Biochemist: An arginine, preceded by a glycine, stands at the rim of the binding groove of bovine Bcl-2-related protein A1. That protein is our target, and the binder is a helical miniprotein of 65 residues.

The target sequence: MTDTEFGYVHGLAEDYLKYVLQIQQPGSKPSKTSRVLQDVASSVQDEVERTLKQCLDKFDVVSVDTARTIFNQVMEKEFEDGIVNWGRIVTIFAFEGILTKKLLGKCIASDMDMCKDISFFVAEFITENTGEWIKQNGGWENGFVKKFETKSGWLTFLEVTGKICETLCRLKQYY

The starting binder: GIEELKKEIDEVFNKIIKIAKDPIEKIAVFLKRLVVEVFGDLSEEELKKYLNHLKKLYEEVKKRQ

Here is the predicted structure of the unmutated complex.
């Protein structure tokens, strides 16, 4: 399976959700690509959750269908300008993590079924909207891993995020 | 230059986020912003095009208020 095919991407998205929910799977361990992705995307997820807490608290994520709707609405607006890069792709994983955490304990489906279902519609979005860009930019193993296996690339990303968030939190009109 | 365009882009993002009421839009705009500041890969021409798109987005968000 090439690293740009749907099944590969679905696996990365599901691995990330299992990581976020701390679900242990005996006898298996994540690939290098999954480990690098988990490291950088969880860092981004933490910053987004902290910064946008009041905004995120306005959503009542009560089902997988609600999560799908919110995910699609946010992603469609994020990507409407046609820009694709690894940073934006990382935000897709961070946001699926946020939605899944909000759904945890509210859905009657098992945590494993929830992860599978959410990661499926996430992989659909990634494949359809960023898949060609990923192929042209080295794929996951030669593009993504090479960019983020050192901390320098994504630490700058987090530093800028922190500065923006502090400015926004001080604005009376939002918070 | 490039640094000036990045500063203008940042200011437009601030304006959009200050006035947006829709939580979907606030989150989407914030996620857009996170990556523009990190990627120094855009040419001056690409940054100008992006700035123009953001100014149009600001006007649309203003009308929805």
């Amino acid at each position: 399976m090439t690293d740009t095919e749907f099944g590969y991407v679905h696996g990365l998205a599901e691995d990330y959700l299992k990581y976020v929910l701390q679900i242990q799977q005996p006898g298996s361990k994540p690939s290098k690509t999954s480990r690098v992705l988990q490291d950088v995307a969880s860092s981004v997820q933490d910053e987004v959750e902290r910064t946008l807490k009041q905004c995120l608290d306005k959503f009542d994520v009560v089902s997988v269908d609600t999560a799908r709707t919110i995910f699609n609405q946010v992603m469609e607006k994020e990507f409407e300008d046609g820009i694709v890069n690894w940073g934006r792709i990382v935000t897709i994983f961070a946001f699926e993590g946020i939605l899944t955490k909000k759904l945890l304990g509210k859905c009657i489906a098992s945590d494993m079924d929830m992860c599978k279902d959410i990661s499926f519609f996430v992989a659909e979005f990634i494949t359809e909207n960023t898949g060609e860009w990923i192929k042209q930019n080295g794929g996951w193993e030669n593009g993504f891993v090479k960019k983020f296996e050192t901390k320098s690339g994504w630490l700058t990303f987090l530093e800028v995020t922190g500065k923006i968030c502090e400015t926004l939190c001080r604005l009376k009109q939002y918070y | 230059g490039i640094e000036e365009l990045k500063k203008e882009i940042d200011e437009v993002f601030n304006k959009i986020i200050k006035i947006a009421k829709d939580p979907i839009e606030k989150i989407a705009v914030f996620l857009k912003r996170l990556v523009v500041e990190v990627f120094g890969d855009l040419s001056e021409e690409e940054l100008k095009k992006y700035l123009n798109h953001l100014k149009k987005l600001y006007e649309e968000v203003k009308k929805r208020q």

What kind of evidence do we have?

Structural biologist: Both the structures and the outcomes judged from their interfaces are computed, not measured. In the starting model, the binder's second helix lies along the groove, reaching from the target's Phe59 to that pair, Gly87 and Arg88.

Biochemist: The first candidate makes Ala28Tyr and Val38Ile in that helix. What happens?

Structural biologist: Predicted binding is far weaker. In the parent, meaning the best design so far, Ala28 sits against the target's Lys77 and Glu78, and Val38 against its Phe157. The candidate cannot be placed reliably, so its contacts are uncertain. Tyrosine may be too large for the alanine's space, but neither change is isolated.

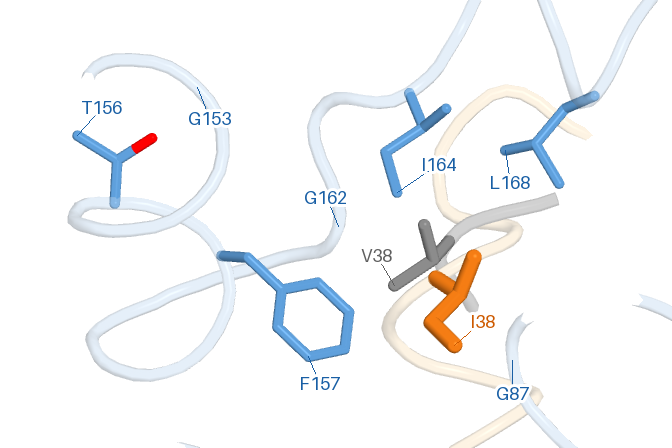
Val38Ile, with the old side chain gray, the new one orange and target residues blue, including Thr156, Phe157 and Ile164. Only one of the repeated predictions is pictured each time, with dashes for its possible hydrogen bonds; the text counts only contacts that most of the models share.

Biochemist: What about Ile27Val with Lys32Asn?

Structural biologist: Predicted binding is about the same, so the parent stays. Ile27 fills a hydrophobic pocket formed by the target's Leu52, Cys55, Leu56, Phe59, Val74 and Phe95, while the shorter valine reaches only the phenylalanines. Asn32 trades lysine's salt bridge with target Glu80 for hydrogen bonds to target Glu78, Asp81 and Arg88. A loss and a gain may be cancelling.

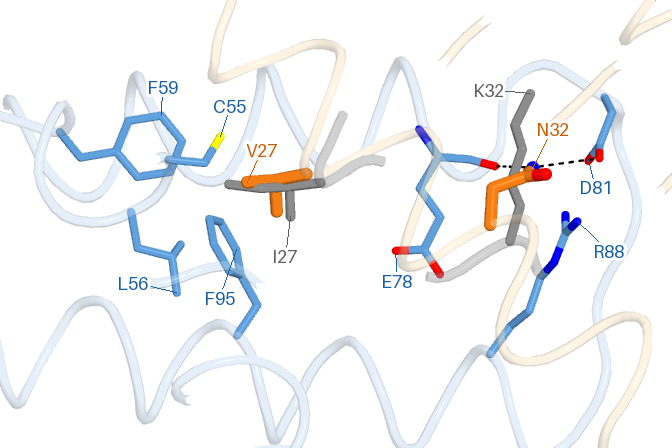
Ile27Val and Lys32Asn with target Phe59, Phe95, Glu78, Asp81 and Arg88.

Biochemist: And Lys18Glu, in the first helix, together with Val35Thr?

Structural biologist: The pair leaves predicted binding essentially unchanged. The binder shifts, and Glu18 loses the hold that lysine has on target Tyr174. Threonine, close to valine in shape, still rests against the target's Gly87 and Arg88. Neither change is kept.

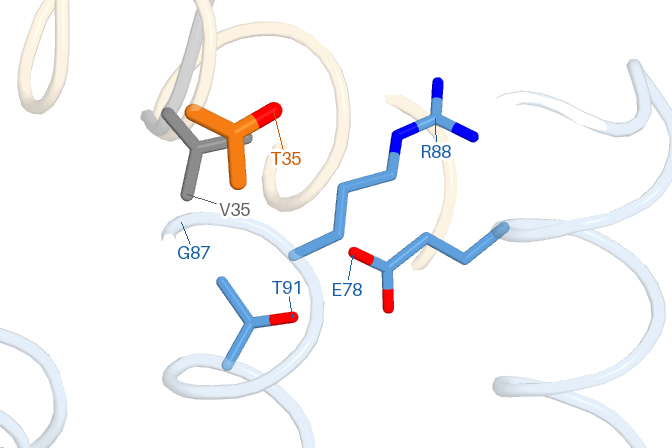
Val35Thr near target Gly87, Arg88 and Thr91, with the old binder laid onto the new pose.

Biochemist: What does Lys32Asn do alone?

Structural biologist: It is predicted to strengthen binding, and this becomes the parent. The salt bridge to target Glu80 goes, and the hydrogen bond moves from the backbone of target Lys77 to that of Glu78. The binder's Glu25 also pairs with target Lys77. A short, neutral amide may suit a rim that carries positive as well as negative charges. This also suggests that Val27 offsets the benefit in the earlier pairing.

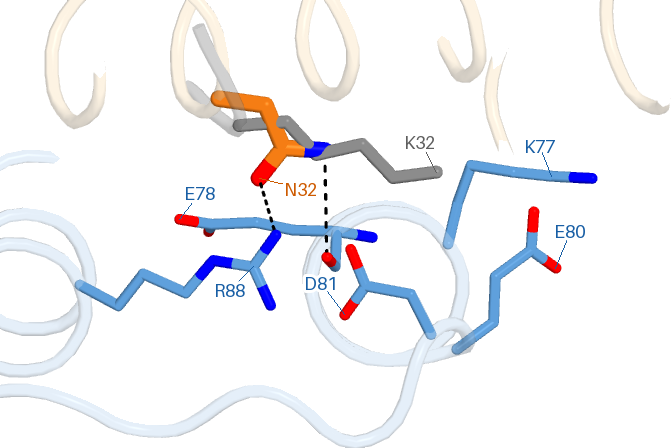
Lys32Asn among target Lys77, Glu78, Glu80 and Arg88.

Biochemist: With Asn32 in place, how does Glu37Tyr fare, late in the second helix?

Structural biologist: There is no real difference in predicted binding. Glutamate only grazes target Val160, whereas the ring lies against both Val160 and Ile164. Other contacts come and go, and the added hydrophobic contact brings no net benefit, so the parent stands.

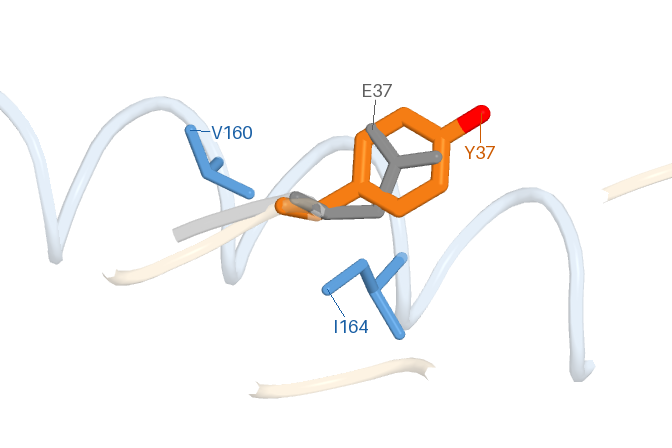
Glu37Tyr beside target Val160 and Ile164.

Biochemist: Phe30Tyr adds a hydroxyl in the middle of that helix. What follows?

Structural biologist: Predicted binding is much weaker, and the change is dropped. Either ring touches the target's Val48, Thr51, Leu52 and Leu168, and tyrosine adds Ile164, so those contacts alone don't explain it. My inference is that a hydroxyl is costly to bury in such oily surroundings. Farther away, the binder's Tyr50 also loses touch with target Asp81 and Ile83.

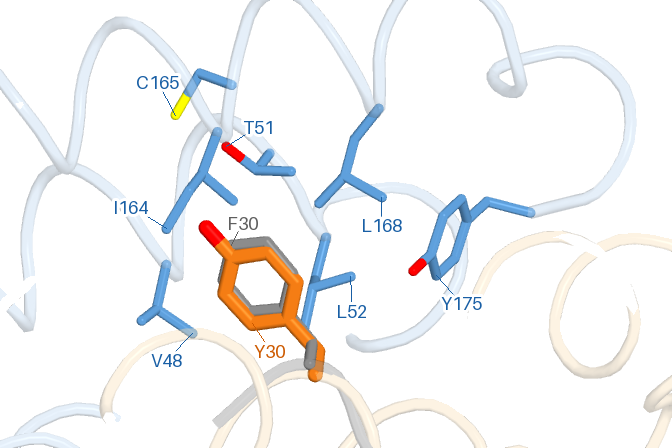
Phe30Tyr with target Val48, Thr51, Leu52, Ile164 and Leu168.

Biochemist: Take Glu37Lys with Tyr50Leu, in the third helix.

Structural biologist: Together they give stronger predicted binding, and both are carried forward. Lys37 has no lasting contact with the target. Tyr50 leans on target Asp81 and Ile83, while leucine merely brushes them and Arg88. The binder's Phe39 also gains contact with target Val40. Removing the ring may let the binder settle better, though this pair alone cannot assign the credit.

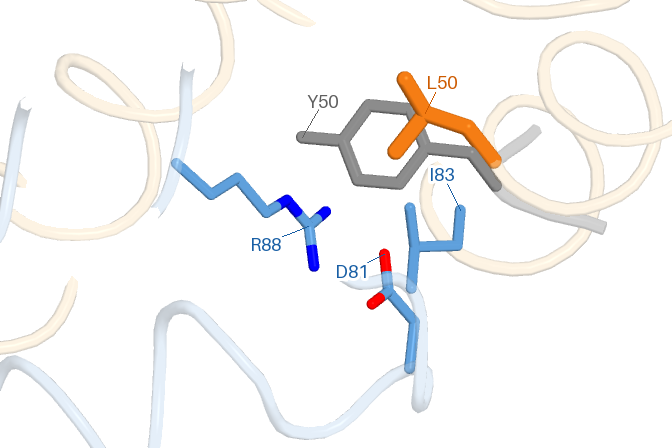
Tyr50Leu beside target Asp81, Ile83 and Arg88.

Biochemist: How about Leu31Val with Phe39Ile, in the loop after the second helix?

Structural biologist: That combination is predicted to weaken binding sharply and is set aside. Leu31 spans the target's Val48, Glu78 and Thr91, but valine reaches only Thr91. Ile39 keeps target Gly87 and Phe148 while losing Val40, Val44 and Trp154. The smaller, beta-branched side chains probably leave the groove underfilled, although I can't divide the loss between them.

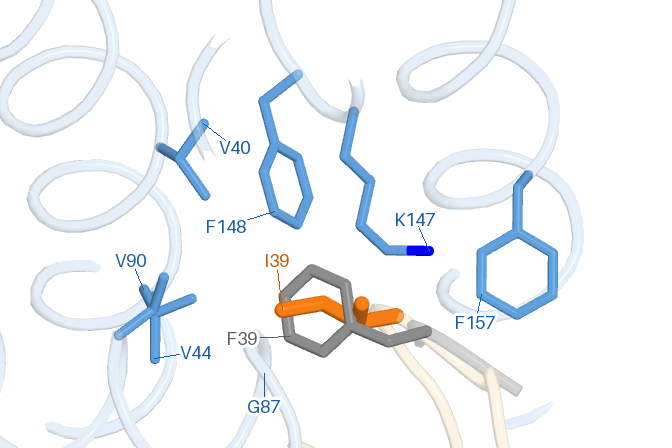
Phe39Ile with target Val40, Val44, Gly87 and Phe148.

Biochemist: What if Leu50Tyr puts the tyrosine back?

Structural biologist: Predicted binding is weaker, so leucine stays. The ring again lies against target Asp81 and Ile83, a reminder that more contact need not help. Since Lys37 is present in both designs, this isolates a preference for leucine over tyrosine at position 50.

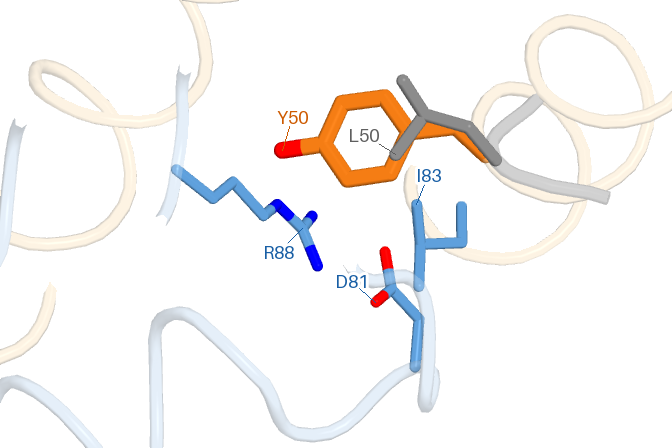
Leu50Tyr with target Asp81, Ile83 and Arg88.

Biochemist: And Val38Tyr, at the end of the second helix?

Structural biologist: Predicted binding holds level, and the parent is retained. Tyr38 keeps valine's contact with target Phe157, adds Thr156 and makes a backbone-to-backbone hydrogen bond with Trp154. Meanwhile the binder's Leu31 loses target Val48, and its Phe39 loses target Val40 and Gly87. Gains at the edge may be paid for in the groove.

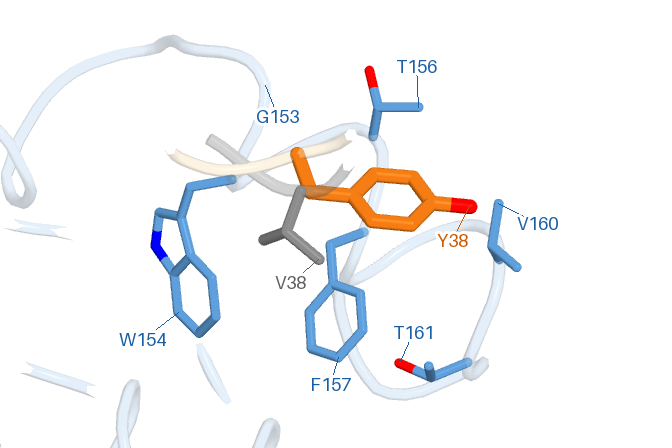
Val38Tyr near target Trp154, Thr156 and Phe157.

Biochemist: In the third helix, what comes of Glu46Tyr with Leu50Ile?

Structural biologist: They are predicted to weaken binding, so neither is kept. Glu46 hardly meets the target, whereas Tyr46 contacts its Ile83 and hydrogen-bonds to its Asn85. Ile50 only skims target Ile83. The binder's Asp41 loses a salt bridge with target Lys147, and its Lys49 loses a hydrogen bond to the backbone of target Asp81. Those polar losses may outweigh the gains, and either change could be responsible.

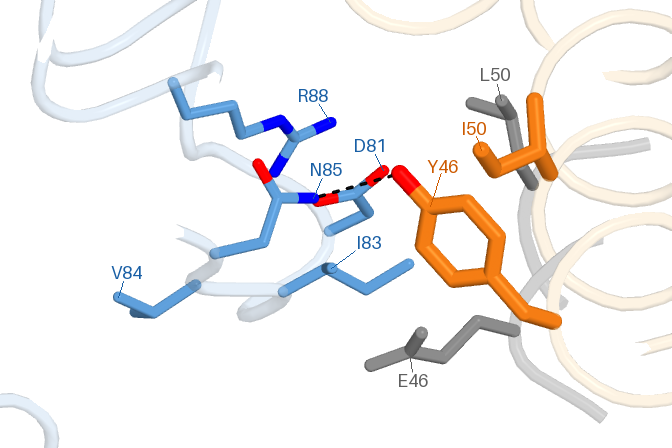
Glu46Tyr and Leu50Ile with target Asp81, Ile83 and Asn85.

Biochemist: Suppose Ile24Val and Ile27Val come together, early in the second helix.

Structural biologist: Predicted binding scarcely moves, and both isoleucines stay. Val24 retains the target's Phe59, Gln73 and Val74. Val27 loses its Cys55 and Leu56 but still reaches Leu52, Phe59, Val74 and Phe95. The first helix gains contacts with target Leu168 and Leu171, which may compensate for the smaller side chains.

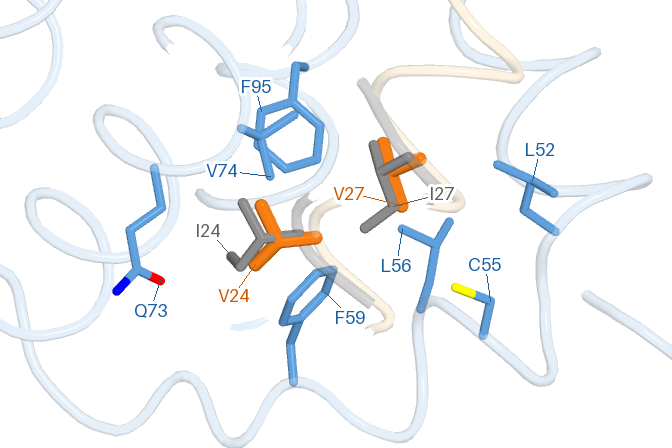
Ile24Val and Ile27Val among target Leu52, Phe59, Val74 and Phe95.

Biochemist: What is the effect of Leu50His?

Structural biologist: Weaker binding is predicted, and the parent stands. Histidine replaces leucine's glancing contacts with a hydrogen bond to target Asp81. That bond may not repay the cost of shedding water, or, as with tyrosine, a rigid ring may fit poorly here.

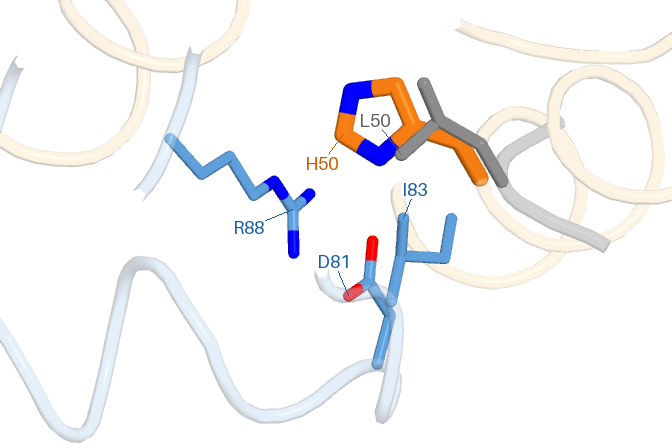
Leu50His beside target Asp81, Ile83 and Arg88.

Biochemist: Back in the loop, what about Phe39Leu?

Structural biologist: It makes little difference to predicted binding and isn't adopted. Leucine holds the target's Val44 and Gly87 while giving up Val40, Phe148 and Trp154, so an aromatic ring seems optional. That casts some suspicion on Leu31Val in the earlier pair, though isoleucine at 39 need not behave like leucine.

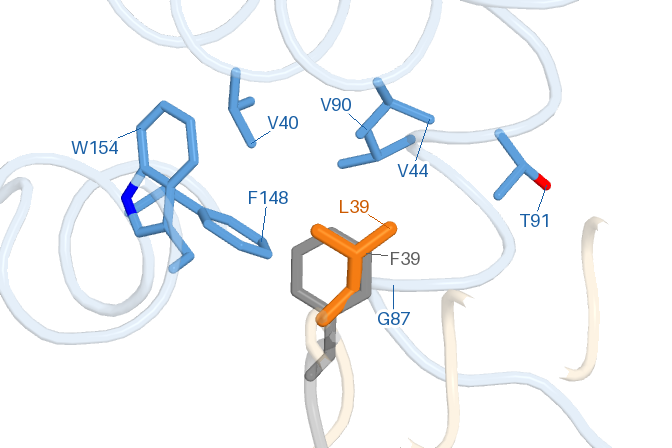
Phe39Leu with target Val40, Val44, Gly87 and Phe148.

Biochemist: How does Ala28Gln compare with the parent?

Structural biologist: The two are about equal in predicted binding, so alanine remains. Glutamine lies against the same target residues, Lys77 and Glu78. There seems to be room for a longer, flexible side chain, which doesn't establish that a tyrosine would fit.

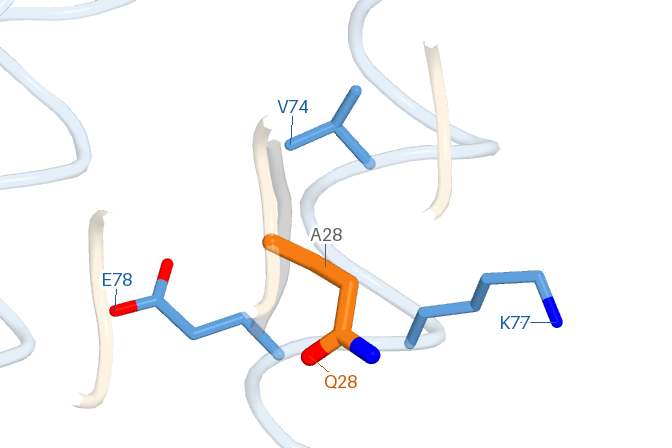
Ala28Gln near target Val74, Lys77 and Glu78.

Biochemist: And glutamine in the third helix, Leu50Gln?

Structural biologist: Predicted binding is similar, and leucine is kept. Gln50 rests on target Ile83, while the binder's Lys49 loses its bond to the backbone of target Asp81. With glutamine matching leucine, and tyrosine and histidine falling behind, shape and flexibility appear to matter more here than polarity.

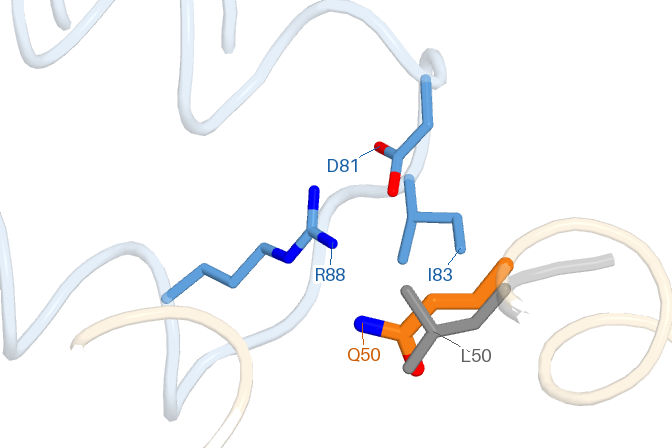
Leu50Gln with target Asp81, Ile83 and Arg88.

Biochemist: What about Val38Arg with Leu42Tyr, in the loop?

Structural biologist: Predicted binding is slightly stronger, making this the new parent. Position 38 exchanges its contact with target Phe157 for a salt bridge to Glu47. Leu42 only just reaches target Asn85, whereas Tyr42 lies against the target's Ile83 and hydrogen-bonds to its Arg88. Both look chemically well matched, but the small gain belongs to the pair.

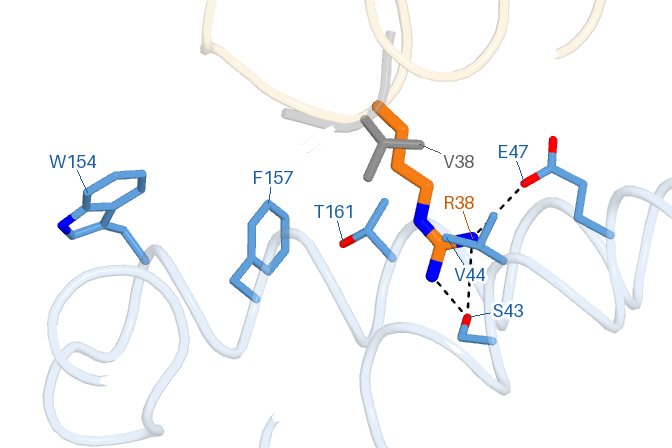
Val38Arg with target Ser43, Val44, Glu47 and Phe157.

Biochemist: On that parent, what does Val35Thr do by itself?

Structural biologist: No appreciable change in binding is predicted, so valine stays. Threonine again sits against target Gly87 and Arg88. Contacts shuffle elsewhere, with the binder's Lys37 pairing with target Glu166 and its Ile27 losing target Leu52. Compact shape may be what counts at 35.

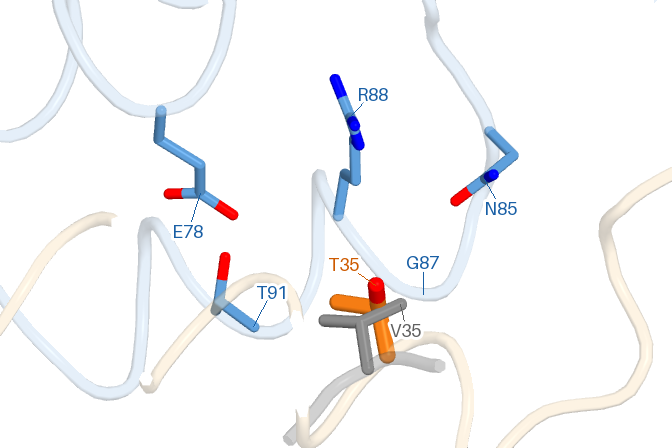
Val35Thr beside target Gly87, Arg88 and Thr91.

Biochemist: Which design comes out best overall?

Structural biologist: The one carrying Lys32Asn, Glu37Lys, Val38Arg, Leu42Tyr and Tyr50Leu. Its predicted binding is far stronger than the starting binder's, and its interface is modelled with confidence.

Its sequence: GIEELKKEIDEVFNKIIKIAKDPIEKIAVFLNRLVVKRFGDYSEEELKKLLNHLKKLYEEVKKRQ

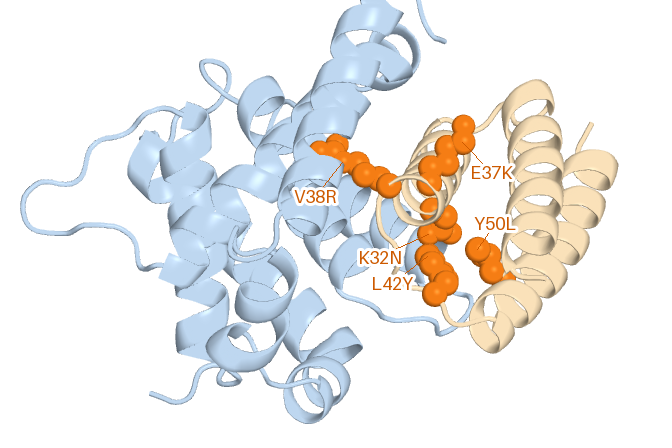
The whole final complex, with the target pale blue, the binder pale orange and side chains that differ from the start as orange spheres.

Biochemist: So what does this target want from a binder?

Structural biologist: The predictions favor a hydrophobic face along the second helix: Ile24 and Ile27 around the target's Phe59 and Val74, Phe30 against its Val48 and Leu52, and Leu31 reaching from its Val48 to Thr91. A compact valine or threonine at 35 covers target Gly87, and phenylalanine or leucine at 39 continues that face into the loop.

Around the rim, they favor asparagine at 32, bonded to the target's Glu78 backbone and Arg88, and leucine or glutamine at 50. Arg38 facing target Glu47 and Tyr42 facing target Arg88 add a little as a pair.

They argue against a hydroxyl on the ring at 30 and against tyrosine or histidine at 50. They also disfavor Ala28Tyr with Val38Ile, Leu31Val with Phe39Ile, and Glu46Tyr with Leu50Ile, each judged only as a pair. Overall, the predictions favor keeping the groove filled with nonpolar side chains and choosing rim residues for their fit, since extra contacts alone often bring nothing.